# A minibinder and its interface with an SsgA family regulator

Our target was an SsgA family sporulation and cell division regulator from Thermocrispum: MMFEHDIRKTLDAQVTVNGSTPRPMDVQFRYSPEDPYALWMVFPTQTWCFARDLLLDALDGVPSGKGDVHIHSEDDKLCVHISSPDGRAQIRFPRSEVAAFAAGSTALVPRGAETDYLDLDAVLAKIFASSASADWTPQR

Our starting point was a helical minibinder of 93 residues: MISDEEVERRLEEIERRLDAYLAGGGSALYEFMKAGIEFFRELFSSPPDEVDYEEARNLIEKYREVAAAAKSKYLEAILDDLERLADERRASA

Predicted starting complex, target first:
């Protein structure tokens, strides 16, 4: 997926799957103002998409997480824990390189300004207006 | 063949992916999507031969309008997984 004004950064990560010996892997982070609340973490075989705030909080030293994704800082590393159908993985990134990507993303869209690019309330208002004659309510 | 336990595990996995994606918190879209997953869970609480699969399909189609309005390919992928789960459940009936 390619958007105008997206940013991308490939990082040398160390990946551990289900407690295995760490293996080096190139992992690419991507961010675009077209989905300003989230970022993409791209592996050779699969992709994760998660809230940018999880990464930003962890870079600020506040462990973060929800759902499949939990992130924390550890010395000069940023550690991402994710679930997969086959197990769990830990990905350790150079913290300074992740911070550089995060800074690029906030230069494009400052934290708190995401609604300038995607207004989620407007999305729902449009949906409810277009479906005023439709039944969205479950029978329970 | 898919068991009740496997259905619940896959719904929880789908919900956890949604939670991570929309963890920016407090958005009405996030709460609306969570309500949809709960309704889907309710539909699938019935035995496989009593599940209203047309209602499940209709719910998924309505939520695809939400994904399109948000221009979110990741929400589309989540809905694809819900549809696949419904298809597998129906095949077990």

Every structure and binding outcome here came from computation, and none from experiment.

Let's look at the site. The binder's first helix lay against target strands and loops, from Asp35 and Cys49 across to Gly67, Asp68 and Pro85. Its second and third helices met a hydrophobic stretch of the target, including Leu120, Leu124, Ile127 and Phe128, and the tail carrying Trp136. Its fourth helix reached target Trp40.

Each variant was built on the best design so far, which I'll call the parent. Edited residues always belonged to the binder.

## The target's tail and the loops beside helix 1

We began with phenylalanine 32 to tyrosine, phenylalanine 39 to tyrosine and leucine 59 to alanine. Phe32 had rested against target Leu124, Phe128 and Trp136, and Phe39 against Pro138, while Leu59 had no lasting contact. When these edits went into the binder, predicted affinity rose, and this variant became the parent.

Tyr32 traded target Phe128 for Thr137, Tyr39 added target Arg140, and binder Lys62 eased away from Trp136. Tyrosine may have suited the partly polar tail by adding a hydroxyl to each ring, but no edit was tested alone.

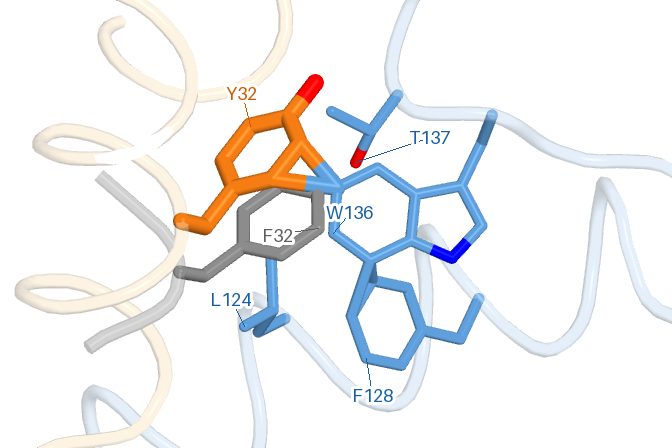
Phenylalanine 32 to tyrosine, with the old side chain gray, the new one orange, and target Leu124, Phe128, Trp136 and Thr137 blue. Only one of the repeated predictions is pictured each time, with dashes for its possible hydrogen bonds; the discussion ignores those that don't recur across predictions.

Next came glutamate 13 to leucine, arginine 16 to threonine and alanine 20 to glutamine. Glu13 had touched target Pro85, Arg16 had hydrogen-bonded to Gly67, Asp68 and Ser83, and Ala20 had sat against Val69, bonding backbone to backbone with Ala51. Against the target, these edits made for a worse predicted binder, so the parent stayed.

Leu13 now met target Gly67 and Asp68, Thr16 met Lys66, and Gln20 met Leu54. Those hydrogen bonds disappeared, and binder Tyr21 left target Ala38 and Cys49, suggesting that the helix had slipped.

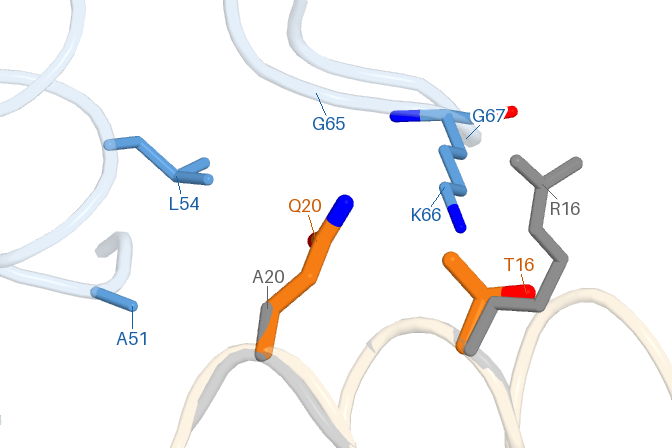
Alanine 20 to glutamine and arginine 16 to threonine near target Ala51, Leu54, Lys66 and Gly67, with the old binder laid onto the new pose.

Another variant paired glutamate 12 to arginine with lysine 62 to glutamate. Glu12 had no regular partner, and Lys62 only grazed target Trp136. Swapping these in left a far weaker predicted binder, which was dropped. It could not be placed reliably on the target, and the sparse original contacts did not explain why.

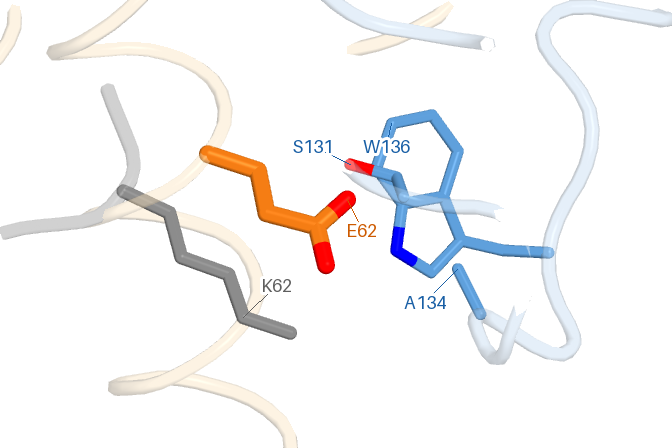
Lysine 62 to glutamate beside target Ser131, Ala134 and Trp136.

## The strand surface and target Arg140

Then came glutamate 13 to serine with tyrosine 74 to glutamine. Glu13 had leaned on target Pro85, and Tyr74 on Trp40 and Cys49. Relative to the parent, the pair made a far better predicted binder, and both edits were carried forward.

Gln74 kept the same partners, Ser13 only brushed Pro85, and binder Ser27 gained contact with target Leu120. Smaller side chains may have let the binder settle more comfortably, although these modest changes hardly explained so large a gain.

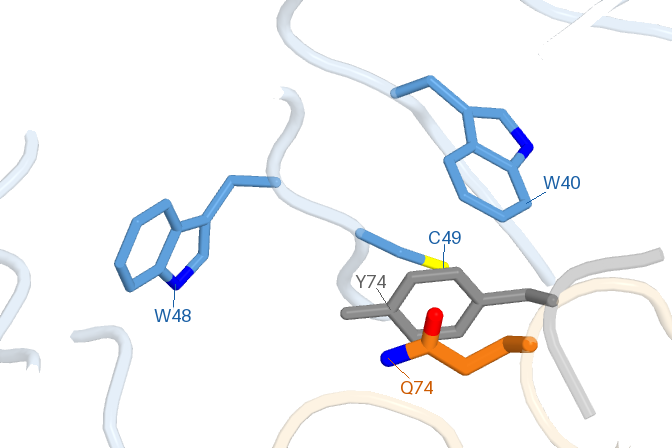
Tyrosine 74 to glutamine against target Trp40, Trp48 and Cys49.

Consider glycine 36 to alanine with glutamate 42 to aspartate. Gly36 had no persistent target contact, and Glu42 lay against target Arg140. Predicted affinity was neither appreciably raised nor lowered, and the parent stood. Asp42 formed a salt bridge with Arg140, but an ion pair near a chain end may have offered little in competition with water.

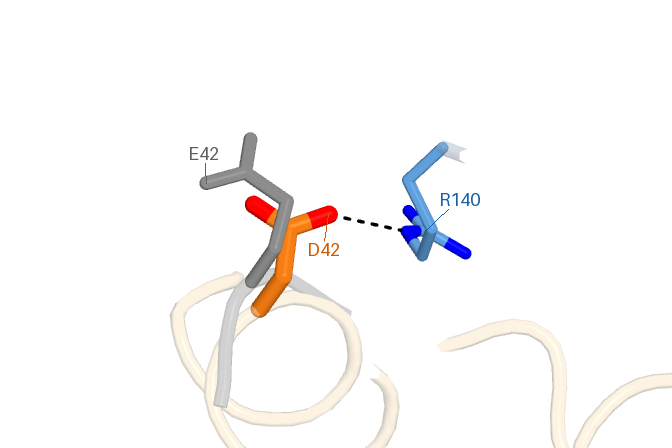
Glutamate 42 to aspartate beside target Arg140.

## Around target Asp35 and Trp136

Now take tyrosine 21 to aspartate. Tyr21 had hydrogen-bonded to target Asp35 and nestled against Ala38 and Cys49. I'd call this edit a heavy loser for predicted binding, and it was discarded. No dependable arrangement of the complex emerged. The likely trouble was losing the ring and its hydroxyl while bringing a negative charge near Asp35.

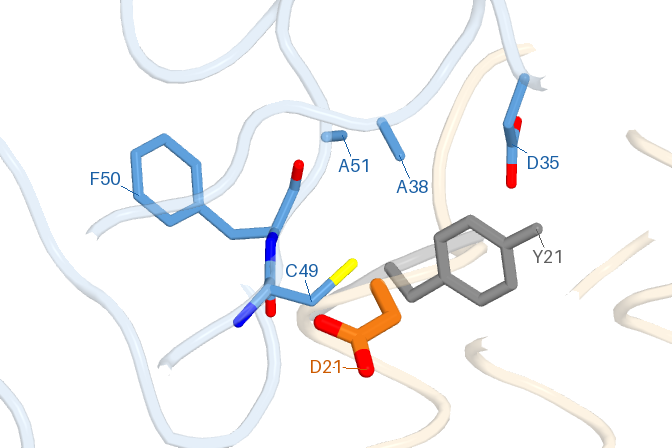
Tyrosine 21 to aspartate, laid onto the parent's pose near target Asp35, Ala38 and Cys49.

The next variant combined aspartate 19 to lysine, valine 66 to isoleucine and glutamine 74 to lysine. Asp19 had skimmed target Lys66 and Gly67, Val66 had touched Ile127 and Trp136, and Gln74 had met Trp40 and Cys49. When these went in, predicted affinity fell sharply, and the parent remained. The binder's placement became uncertain. Added positive charge or extra bulk at position 66 could have been responsible.

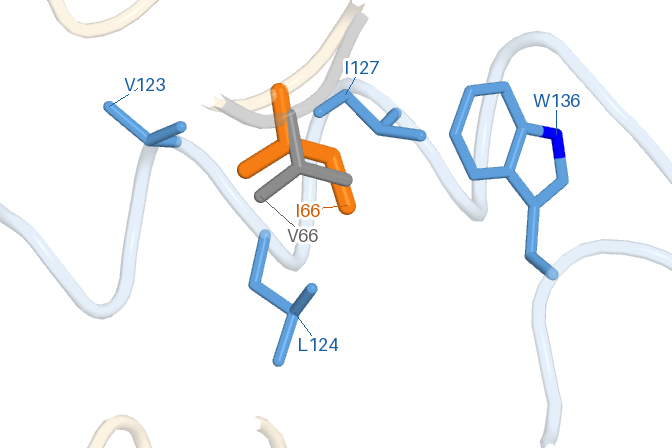
Valine 66 to isoleucine, laid onto the parent's pose near target Val123, Leu124, Ile127 and Trp136.

Tyrosine 21 to lysine came with lysine 62 to asparagine. Tyr21 had occupied the target's Asp35, Ala38 and Cys49 patch, and in this parent Lys62 rested on Asp135 and Trp136. The pair made for a much worse predicted binder and was set aside. There was no trustworthy complex to inspect, but a positive charge near Asp35 apparently could not make up for what was removed.

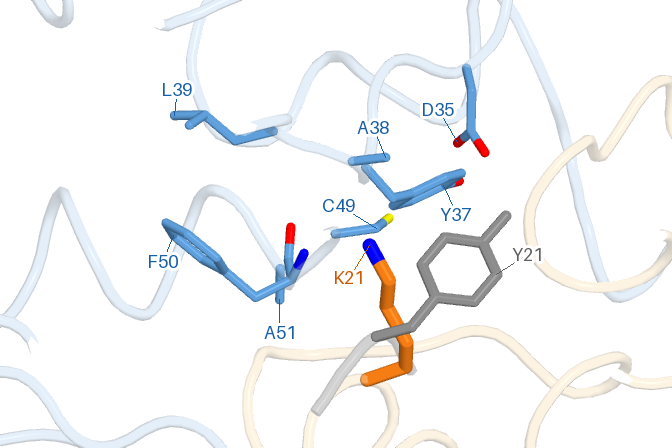
Tyrosine 21 to lysine, laid onto the parent's pose near target Asp35, Tyr37, Ala38 and Cys49.

Then we had tyrosine 21 to proline, lysine 62 to proline and lysine 71 to valine. Tyr21 and Lys62 had the partners I just described, and Lys71 lightly touched target Glu34. Swapping these in left the binder far weaker in prediction, and none was kept. It found no convincing seat. Losing Tyr21 was a plausible cause, and proline, lacking a backbone amide hydrogen, can also disturb a helix.

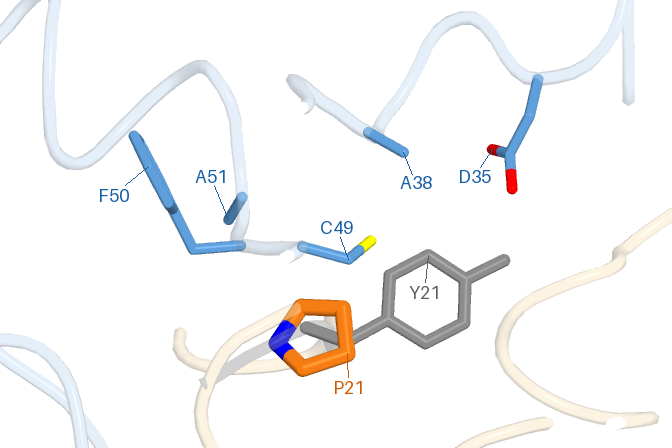
Tyrosine 21 to proline, laid onto the parent's pose near target Asp35, Ala38 and Cys49.

Aspartate 19 to glutamate, glutamate 42 to aspartate and glutamate 65 to alanine arrived together. Asp19 had grazed target Lys66 and Gly67, Glu42 had met Arg140, and Glu65 had lain against Trp136. Relative to the parent, these made a far poorer predicted binder, which went no further. Its position was unresolved. Since Asp42 had been tolerated in another combination, suspicion fell more on the other two edits.

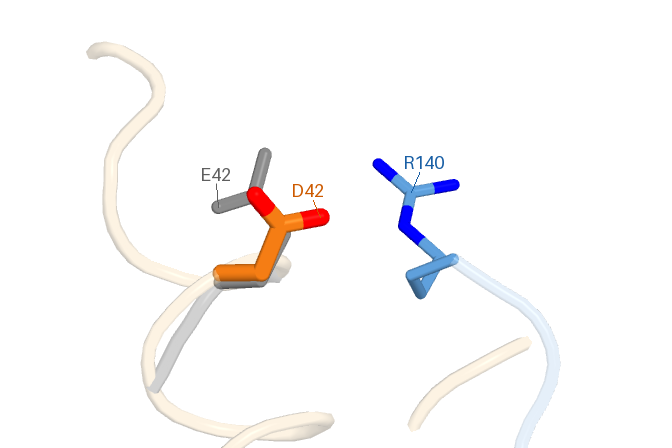
Glutamate 42 to aspartate, laid onto the parent's pose beside target Arg140.

Consider valine 66 to glutamine, on its own. Val66 had been tucked against target Ile127 and Trp136. Computed affinity was greatly lowered, so valine stayed. No reliable complex formed in the model, probably because a longer, polar side chain fitted poorly among hydrophobic neighbours.

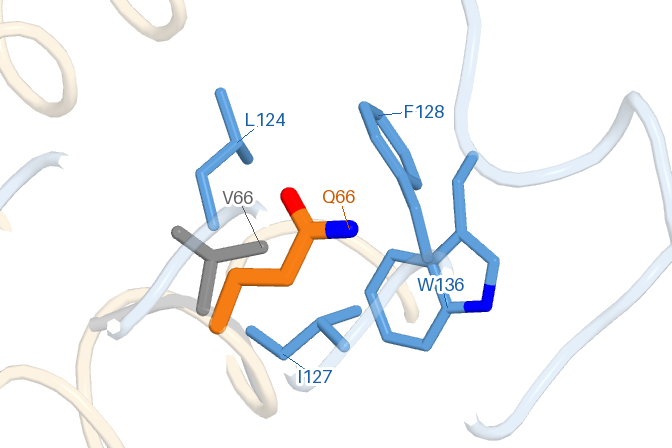
Valine 66 to glutamine, laid onto the parent's pose near target Leu124, Ile127, Phe128 and Trp136.

## The contact faces of helices 1 and 2

Next were arginine 16 to tyrosine and tyrosine 39 to lysine. Arg16 had lain along target Gly67 and Asp68, and Tyr39 along Pro138, Gln139 and Arg140. I'd call this pair a loser by a wide margin for predicted binding, and the parent was retained.

Tyr16 preserved the backbone bond to target Asp68 and reached Ser84 and Pro85. Lys39, however, turned to target Trp136, and binder Glu42 and Leu43 both lost Arg140. A loosened hold on the tail was one likely explanation.

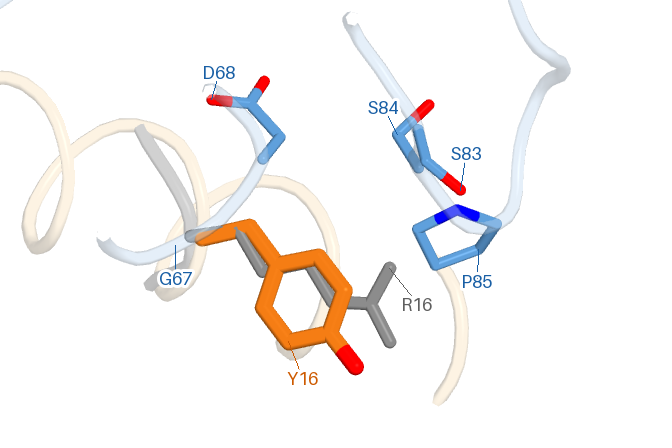
Arginine 16 to tyrosine among target Gly67, Asp68, Ser83, Ser84 and Pro85.

Another variant carried tyrosine 21 to histidine, alanine 28 to glutamine and tyrosine 32 to glycine. Tyr21 had bonded to target Asp35, and the Ala28 backbone to Asp121. Tyr32 had covered target Leu124, Phe128 and Trp136, hydrogen-bonding to that tryptophan's backbone. With these in the binder, modelled affinity fell steeply, and the variant was dropped. Its binding geometry was uncertain. Removing both tyrosines probably weakened separate patches at once.

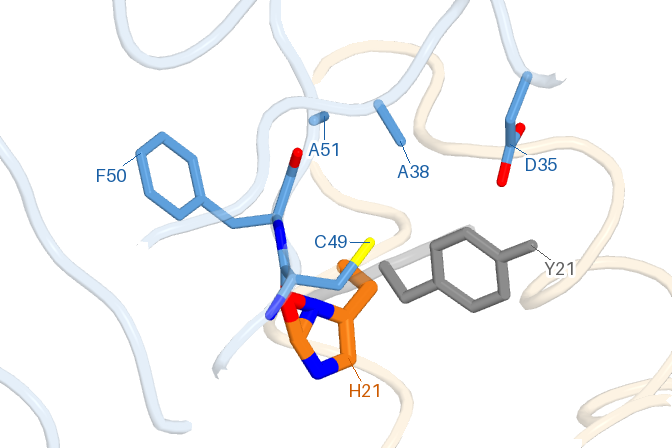
Tyrosine 21 to histidine near target Asp35, Ala38 and Cys49.

Serine 13 to proline was paired with leucine 29 to isoleucine. Ser13 had scarcely reached target Pro85, while Leu29 sat on Leu120. Against the target, this made for a far worse predicted binder, and neither edit survived.

Pro13 pressed on Pro85, and Ile29 kept Leu120 while gaining a backbone hydrogen bond to target Asp121. Yet binder Ser27, Ala69 and Lys73 lost target Leu120, Ile127 and Trp40, respectively. Either edit might have shifted how the helices sat.

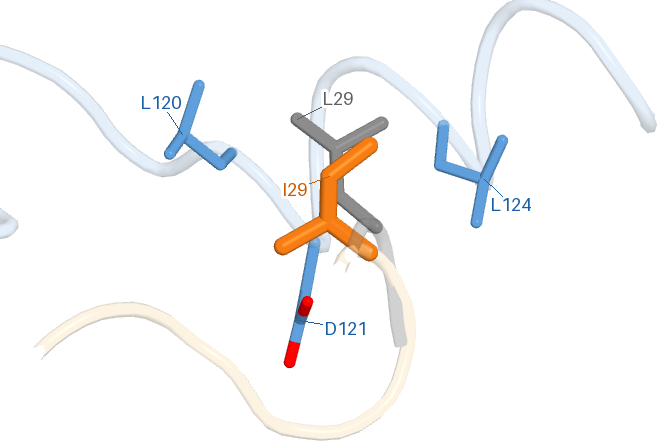
Leucine 29 to isoleucine beside target Leu120, Asp121 and Leu124.

## Helix 3 and the loop after helix 1

Now take leucine 22 to valine with valine 66 to tryptophan. Leu22 had brushed target Leu120, and Val66 had fitted against Ile127 and Trp136. Swapping these in left a much weaker predicted binder, so the parent held. The binder had no well-defined position, and I suspect tryptophan was too large for valine's space, though the edits were not separated.

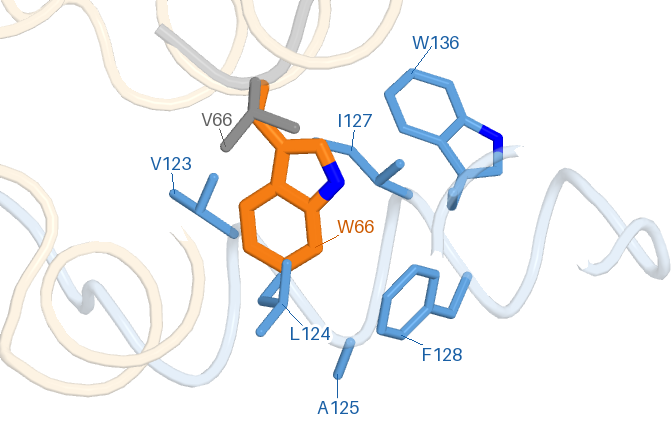
Valine 66 to tryptophan, laid onto the parent's pose near target Leu124, Ile127, Phe128 and Trp136.

Serine 27 to aspartate came with lysine 62 to proline. Ser27 had touched target Leu120, and Lys62 had touched Asp135 and Trp136. Relative to the parent, these made a roughly equivalent predicted binder, which was not adopted.

The Asp27 backbone bonded to target Asp121, and Pro62 made no lasting contact. Helix 1 gained contacts while helix 2 lost target Arg140, so the changes may have cancelled. Lys62 was apparently dispensable here, pointing back toward Tyr21 in the earlier variants that changed both.

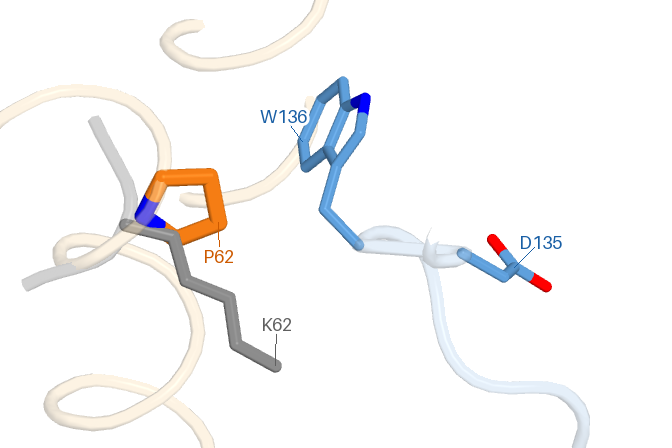
Lysine 62 to proline beside target Asp135 and Trp136.

Consider valine 66 to phenylalanine, replacing the side chain that met target Ile127 and Trp136. Expected affinity was lowered a great deal, and the edit was rejected. Phe66 touched Leu124 and Ile127 on the target but left Trp136. Despite gains along helix 1, binder Ser27 and Leu43 lost their target contacts. Hydrophobicity alone seemed insufficient, and size and shape probably mattered too.

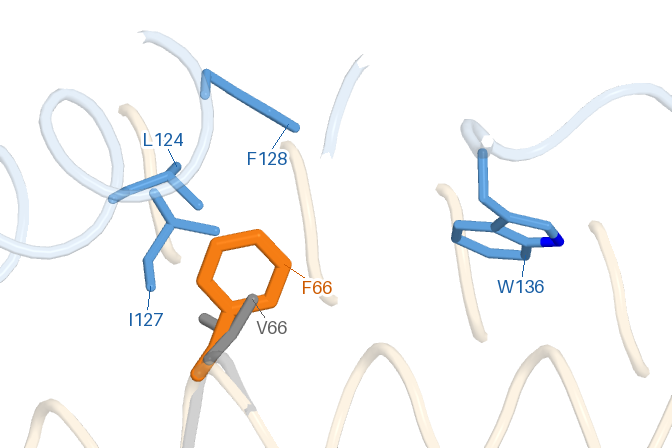
Valine 66 to phenylalanine among target Leu124, Ile127, Phe128 and Trp136.

Then came glycine 25 to arginine, in the loop after helix 1, where Gly25 had no consistent target contact. I'd call this edit a winner for predicted binding, and the variant became the parent.

Arg25 lay against target Tyr37 and formed salt bridges with Asp53 and Glu114, while binder Leu29 gained a backbone hydrogen bond with target Leu120. The long, positive side chain apparently reached an acidic patch that glycine could not.

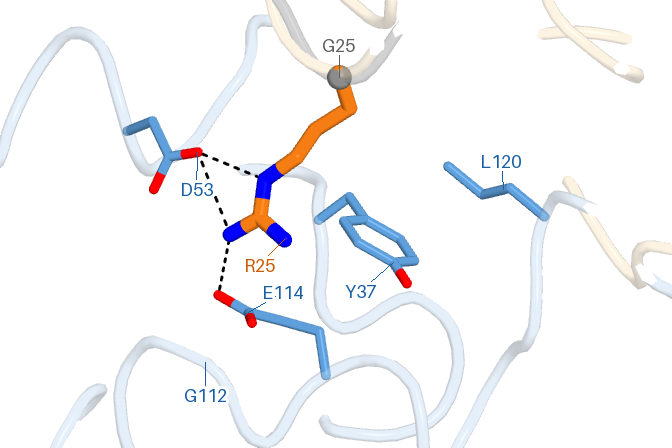
Glycine 25 to arginine near target Tyr37, Asp53, Glu114 and Leu120.

## The whole interface

That variant was the best design overall, with far better predicted binding than the start: MISDEEVERRLESIERRLDAYLAGRGSALYEYMKAGIEYFRELFSSPPDEVDYEEARNAIEKYREVAAAAKSKQLEAILDDLERLADERRASA

It carried Ser13, Arg25, Tyr32, Tyr39, Ala59 and Gln74, and its interface was modelled with confidence.

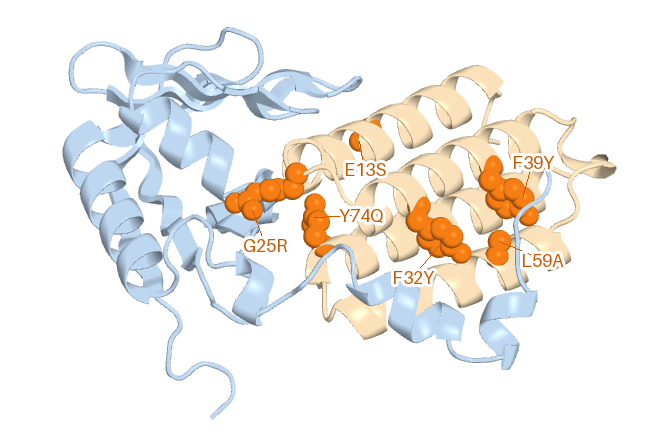
The final complex, with the target pale blue, the binder pale orange, and side chains that differ from the start as orange spheres.

So what did this target want? The predictions favored tyrosine at binder position 21, offering a ring to target Ala38 and Cys49 and a hydrogen bond to Asp35. They favored compact, hydrophobic valine at 66 against target Ile127, and arginine at 25 facing target Asp53 and Glu114. Single edits supported each of these choices.

With less certainty, because edits came in groups, they favored binder Arg16 and a small Ala20 along helix 1, Leu29 against target Leu120, and tyrosines at 32 and 39 along the hydrophobic stretch and tail. Polar Ser13 and Gln74 were favored as a pair.

The predictions argued against replacing Tyr21, putting bulky or polar side chains at 66, and accepting a new local contact at the cost of established ones elsewhere.